The target is a YolD-like family protein from Laceyella.

Target sequence: MGSFMQERQERLREEVQSRKLMRVAPVGREKSDVEWSLKQLGMDCMWEKSETGAHTVSVYGELARQTGRMVVIYDKHYRVSECHAFHPCHVDEIEWVKRS

Starting minibinder sequence: SKERTLEIIEAILQLVLNEVGKKKPKFASEKAKKEIKKEIKKKHPEEIEKLRKELEKNRGDTSKSNEVAAKIFNFLLKKAVEIVNRKEEEAAKQ

In silico complex, binder last:
């Protein structure tokens, strides 16, 4: 009973946090402004790929204690065209199976 | 578009590989990451395509597309962990 309620509360918190993160990167916002705002929230670019003359895909993650992640796609003018914010399971929550 | 959803999956996969490398530094090299990525794509092309289509279907719905992105990450992480566990078991038999 308590474990069920704790998991439900965690999912709700993650949903709220994902919605807050999405407001940082609305369509059309400039990449430098997005990254400034994410930095104030403790999120840094963890991976980025930019295709010449095309778009940029950037991944941001929380540096401390949290598992929040964002994938942002910027157009050729470095403005947000698409954004996804989520809280994936943590690598420590996955069972690392060893030979017995 | 198909190109865009493939790029999102690739970005998520790169994030997964980075997380695995932090937990298991032996697998943090670019060579190790490329091997794991190649094996995941070889073994699970149908599920990756199913997830890509689910992402494409929901790209206009913020809540659902974010949920699908988490599903993609969780699936890829599970498969990466399975590969690492197998490789560690094989090395232990040496």
């Amino acid at each position: 009973m308590g474990s069920f309620m704790q998991e439900r509360q965690e999912r709700l918190r993650e949903e709220v946090q994902s919605r807050k993160l999405m407001r940082v990167a609305p369509v059309g916002r400039e990449k430098s402004d997005v990254e400034w705002s994410l930095k104030q929230l403790g999120m840094d670019c963890m991976w980025e790929k930019s295709e010449t003359g095309a778009h940029t895909v950037s991944v941001y993650g929380e540096l401390a204690r949290q598992t929040g992640r964002m994938v942002v796609i910027y157009d050729k003018h470095y403005r947000v065209s698409e954004c996804h914010a989520f809280h994936p399971c943590h690598v420590d929550e996955i069972e690392w199976v060893k030979r017995s | 578009s198909k190109e865009r959803t493939l790029e999102i999956i690739e970005a998520i996969l790169q994030l997964v590989l980075n997380e695995v490398g932090k937990k298991k530094p032996k697998f943090a090299s670019e060579k190790a990451k490329k091997e794991i990525k190649k094996e995941i794509k070889k073994k699970h092309p149908e599920e990756i395509e199913k997830l890509r289509k689910e992402l494409e279907k929901n790209r206009g719905d913020t809540s659902k597309s974010n949920e699908v992105a988490a599903k993609i990450f969780n699936f890829l992480l599970k498969k990466a962990v399975e590969i690492v566990n197998r490789k560690e078991e094989e090395a232990a038999k040496q």

Every structure and binding outcome here is a computed prediction, and nothing was measured.

How does A11P+E19D+R59Q+E89L compare with the reference, meaning the best design so far, here the starting binder? It probably underperforms and is set aside. In the binder's first helix, P11 keeps alanine's contact with target W47 and adds V57, V59 and V71, but proline may distort the helix. Binder D19 preserves the salt bridge to target R69, while the loop residue Q59 loses the one to target E82. No single mutation can be assigned the blame.

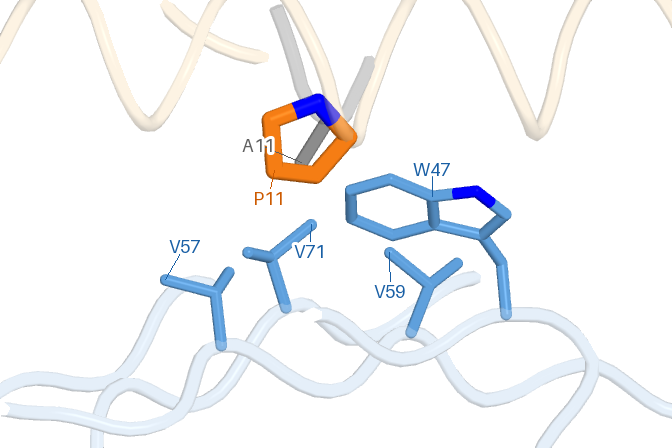
A11P near target W47, V57, V59 and V71, with the old side chain gray, the new one orange and target residues blue. Here and below, any dashes link polar atoms that lie close in one sampled model; the text follows the consensus of the predictions, so the two can differ.

What does A11P+K23V+R59E+E89S do to complex formation? It is predicted to be strongly disfavoured, so the reference stays. No reliable bound structure emerges, leaving only the old contacts as clues. Besides the proline, the binder loses K23, which lay against target V91 and W96 and paired with D92. R59E also reverses a charge that complemented target E82.

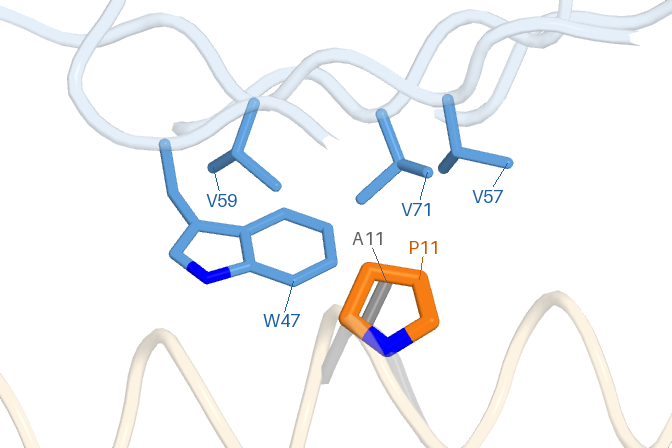
A11P with target W47, V57, V59 and V71.

What does A11G do to the interaction with the target? Nothing notable is predicted, and A11 is retained. Glycine only grazes target W47 and V59, but other contacts appear, including binder E10 against target W47 and binder E7 against target V57. These may make up for the missing methyl group.

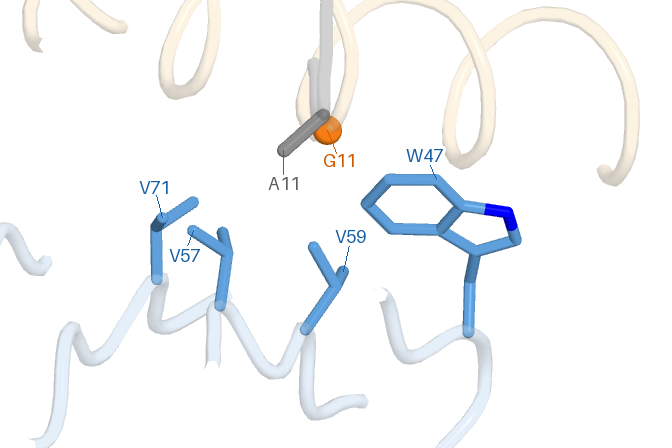
A11G beside target W47, V57, V59 and V71.

What is the binding outcome of A70S? No meaningful shift is predicted, and the reference is unchanged. In the binder's fourth helix, serine rests on target F86 as alanine did and adds a hydrogen bond to the backbone of target H87. That bond may only repay the cost of taking a hydroxyl out of water.

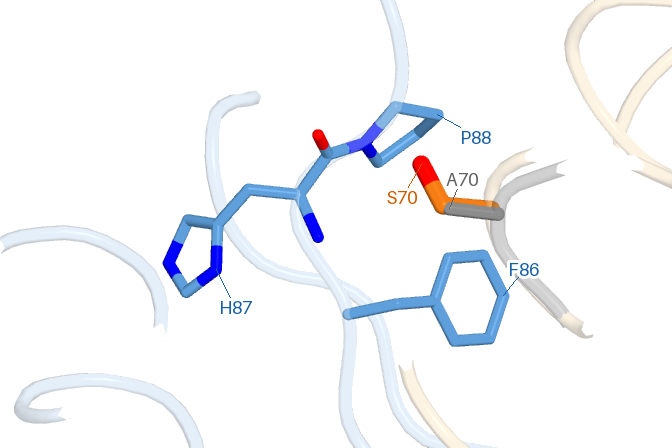
A70S beside target F86, H87 and P88.

What would you expect R4H+L15I+R59T+E89I to do to binding strength, if anything? Probably nothing, according to the prediction, and it is not adopted. Binder H4 stays against target I73 and holds E82 by a hydrogen bond in place of a salt bridge. Binder I15 keeps target M46 and V59 while trading R69 for W47. Binder T59 gives up the bridge to target E82, and binder I89 settles against target V97. The changes may be individually mild or may offset one another.

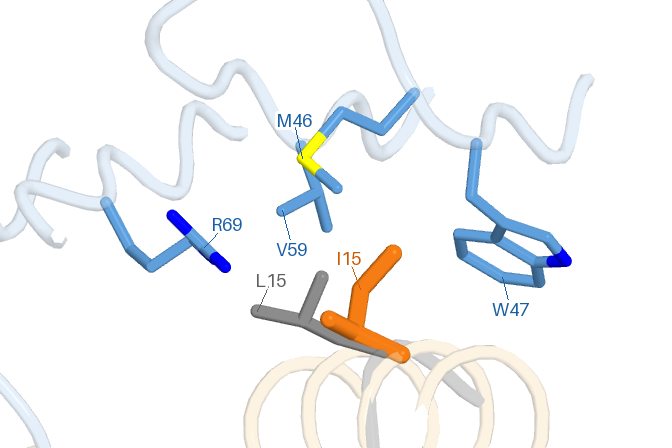
L15I among target M46, W47, V59 and R69.

How does I8N fare against the reference? It probably does worse and is dropped. This first-helix isoleucine lay against target I73, whereas asparagine hydrogen-bonds to target E82. The links from binder R59 to target E82 and from binder S65 to target H84 both disappear. A polar amide seems poorly suited here, perhaps because it disturbs neighbouring pairings.

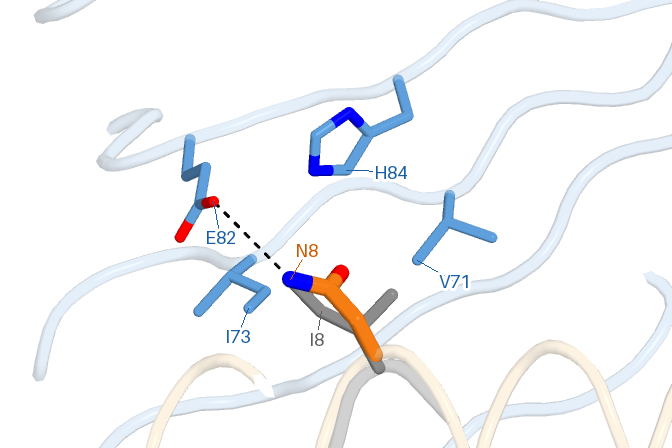
I8N near target V71, I73, E82 and H84.

How does R4T+L77Y+V81Q+N85H affect complex formation? It is predicted to be disfavoured, and the reference stands. Binder T4 hardly reaches target I73 and E82, both of which arginine engaged. In the binder's fourth helix, Y77 exchanges leucine's nonpolar contacts with target V91 and I94 for a hydrogen bond to W96. Binder Q81 and H85 keep their predecessors' partners, making positions 4 and 77 the likelier, though unproven, causes.

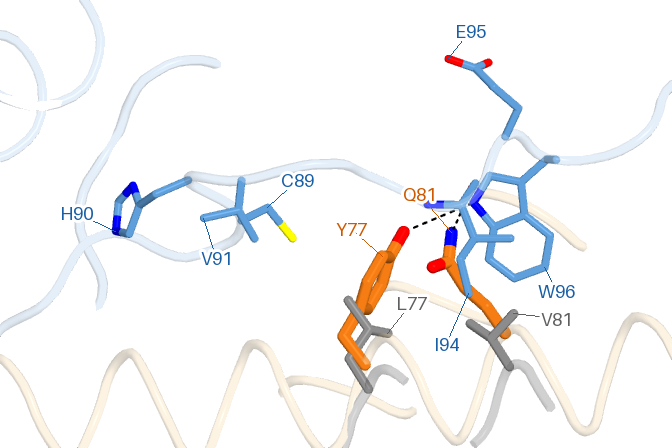
L77Y+V81Q near target V91, I94 and W96.

What happens to the interaction with I8L+A11S+V20L+A69V? It loosens in the prediction, so none of these is kept. Binder position 8 shifts from target I73 to V71, and binder S11 brings a hydroxyl to target W47 and V57. Binder V69 adds target H84 to its F86 contact, while binder L20 remains peripheral. Losing the contacts of binder L15 with target R69 and binder S65 with target H84 may outweigh the gains.

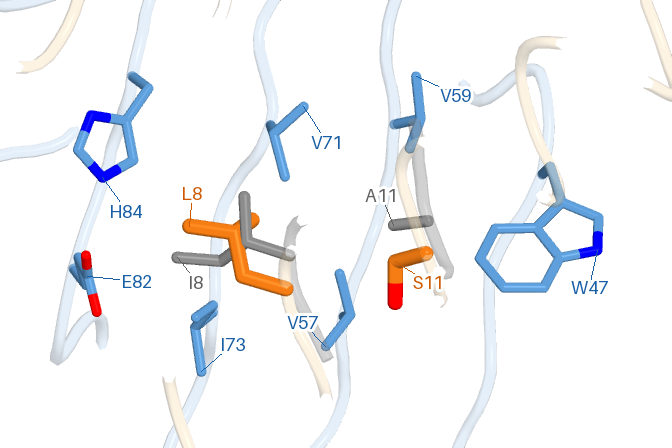
I8L+A11S near target W47, V57, V71 and I73.

What binding outcome follows from A11V? A large reduction is predicted, and alanine stays. Valine keeps target W47 and also reaches V57 and V71. However, binder L15 loses target R69, and binder S65 and N66 lose contacts with target H84. Since glycine is tolerated, a plausible reading is that branched valine fits this tight spot badly and nudges the binder out of place.

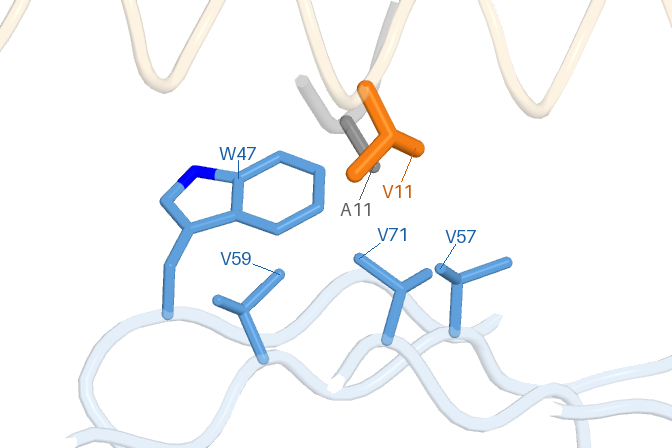
A11V among target W47, V57, V59 and V71.

Would you expect A11S+L15W+A70D+L77W to alter binding strength? It is predicted to weaken it greatly and is discarded. The complex cannot be modelled with confidence. Bulky tryptophans replace leucines that fitted against target M46, V59 and R69 in one patch and V91 and I94 in another, while A70D puts a charge where alanine met target F86. Crowding and charge burial are both possible explanations.

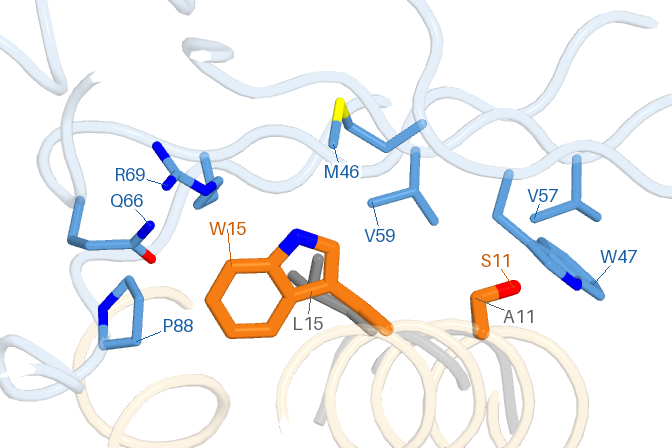
L15W+A11S with target M46, W47, V57, V59 and R69.

How does I12F+K24R+L77I+K93E measure up to the reference? It probably falls far short and is not retained. In the binder's first helix, F12 keeps target F86 and adds V71, possibly crowding the site. The binder's loop residue R24 still lies along target W96 but approaches the positive R99. Binder I77 holds target V91 and loses I94, while binder position 93 makes no lasting contact before or after. Bulk, repulsion and lost packing could all contribute.

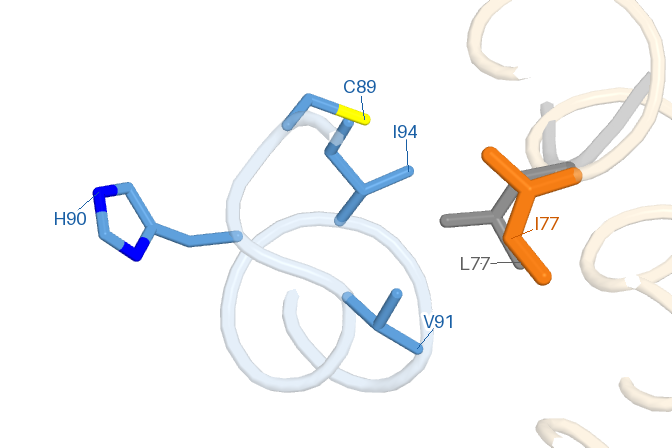
L77I near target C89, H90, V91 and I94.

What is the effect of R4M+K24F+S65L+E89M on complex formation? It is predicted to be heavily disfavoured, leaving the reference in place. The mutations remove binder R4, which formed a salt bridge with target E82, and binder S65, which hydrogen-bonded to target H84. They also replace the lysine lying against target W96. Without a dependable bound structure, the cause remains open.

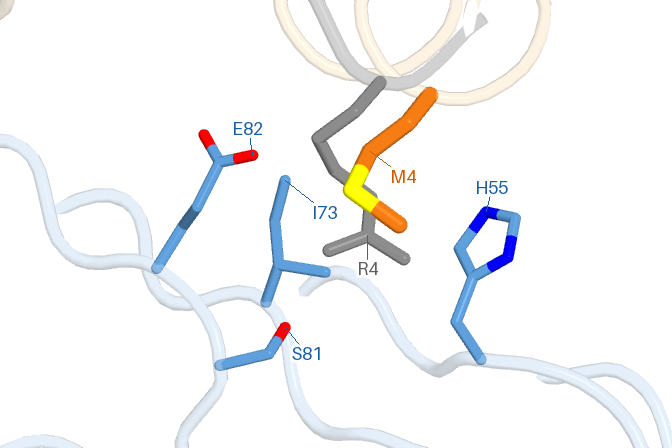
R4M with target H55, I73, S81 and E82.

What does R4K do to the interaction? It is predicted to loosen it, so arginine remains. Near the start of the binder's first helix, lysine still touches target I73 but loses the salt bridge to E82, and binder E7 ends up near the similarly charged target E51. Positive charge alone seems insufficient. Engaging target E82 may matter more, as the histidine in the earlier neutral design still did.

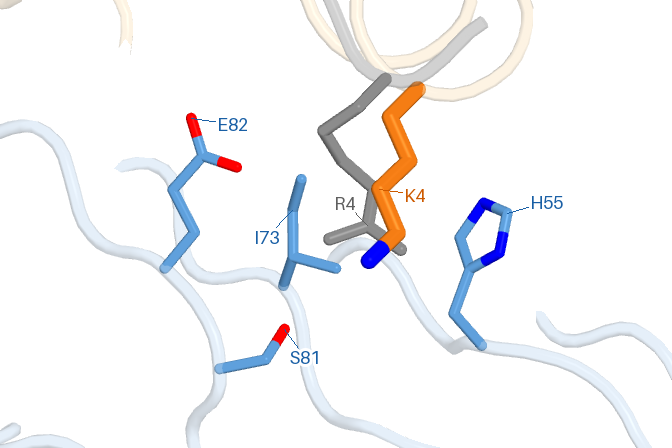
R4K beside target H55, I73, S81 and E82.

What is the binding outcome of E7L+I8A+N18I+S65A? An improvement is predicted, and this design becomes the reference. Binder L7 gives up glutamate's hydrogen bond to target H55 but lies across H55, V57 and I73. Binder I18 sits against target M46, which asparagine only skimmed. Binder A8 and A65 make just faint contacts, while binder R4 gains target H55 and S81, and binder A11 gains target V71. A better nonpolar fit along the first helix may be responsible, though no mutation is tested alone.

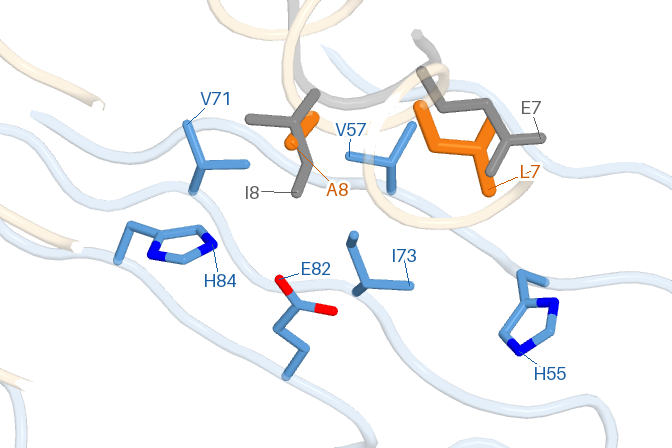
E7L+I8A near target H55, V57, V71 and I73.

What would you expect L7K+Q14T+S63V+F73I to do to binding strength? Probably weaken it, by the prediction, so the new reference holds. Binder K7 forms a salt bridge with target E51 and a hydrogen bond to the H55 backbone, but leaves I73. Binder I73 keeps target F86 and loses P88. Binder T14 still meets target W47, and binder V63 has no stable partner. Binder L15 also loses target M46 and R69, so the new polar bonds apparently fail to cover the lost packing.

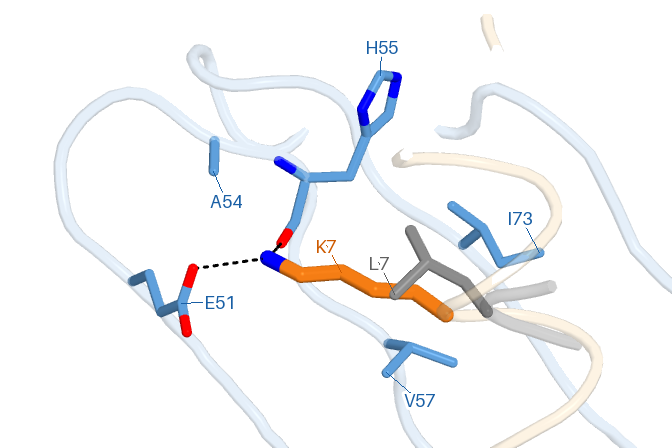
L7K near target E51, H55, V57 and I73.

How does F73R compare with the reference? It probably outperforms it and is carried forward. In the binder's fourth helix, phenylalanine touched target F86 and P88. Arginine keeps target F86, swaps P88 for C89 and hydrogen-bonds to the H87 backbone. Its long stem and polar tip seem to suit a spot offering both a ring and a backbone partner. First-helix contacts rearrange too and may contribute: binder E10 gains a salt bridge to target K49, and binder L7 moves from target H55 and I73 to K49.

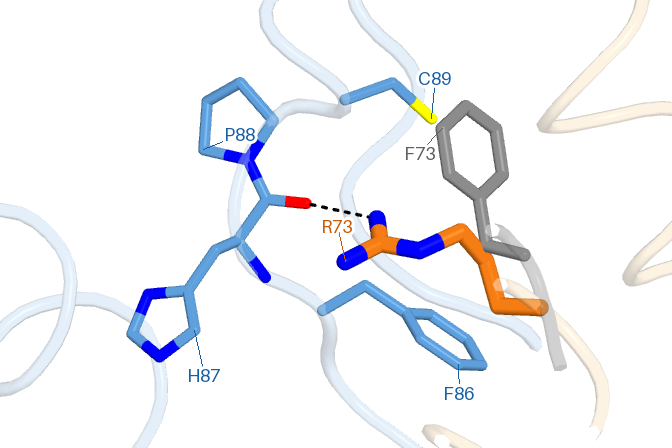
F73R beside target F86, H87, P88 and C89.

The best design overall carries E7L+I8A+N18I+S65A+F73R. It is predicted to bind far better than the starting binder, with a confidently modelled interface.

Final sequence: SKERTLLAIEAILQLVLIEVGKKKPKFASEKAKKEIKKEIKKKHPEEIEKLRKELEKNRGDTSKANEVAAKIRNFLLKKAVEIVNRKEEEAAKQ

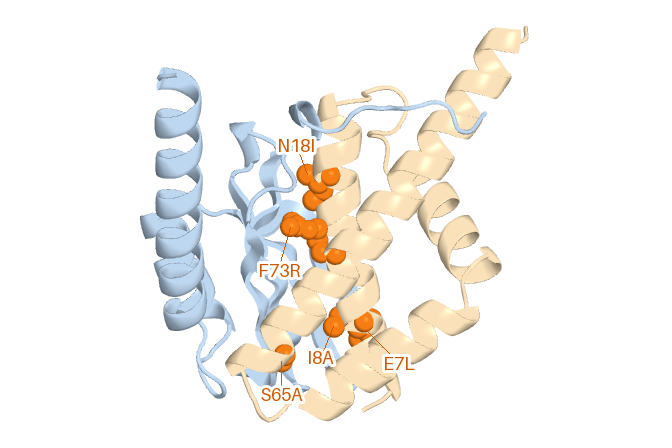
The whole final complex, with the target pale blue, the binder pale orange and side chains that differ from the start as orange spheres.

The predictions favour a binder that grips this target with two helices. On the first, they favour nonpolar side chains at positions 7, 15 and 18, meeting target V57, V59 and M46 respectively, although the support for binder L7 and I18 comes from a combined design. Binder position 11 does best kept small, and position 4 prefers arginine to lysine for reaching target E82. On the fourth helix, binder R73 combines contact with target F86 and a hydrogen bond to the H87 backbone, while binder L77, V81 and V84 supply aliphatic cover for target I94 and W96.

The clearest things to avoid in the binder are valine at 11, asparagine at 8 and lysine at 4. Combined designs also argue, less firmly, against proline at 11 and against replacing L77. Overall, the predictions favour side chains that fit the available space, and an extra hydrogen bond or contact does not by itself promise a gain.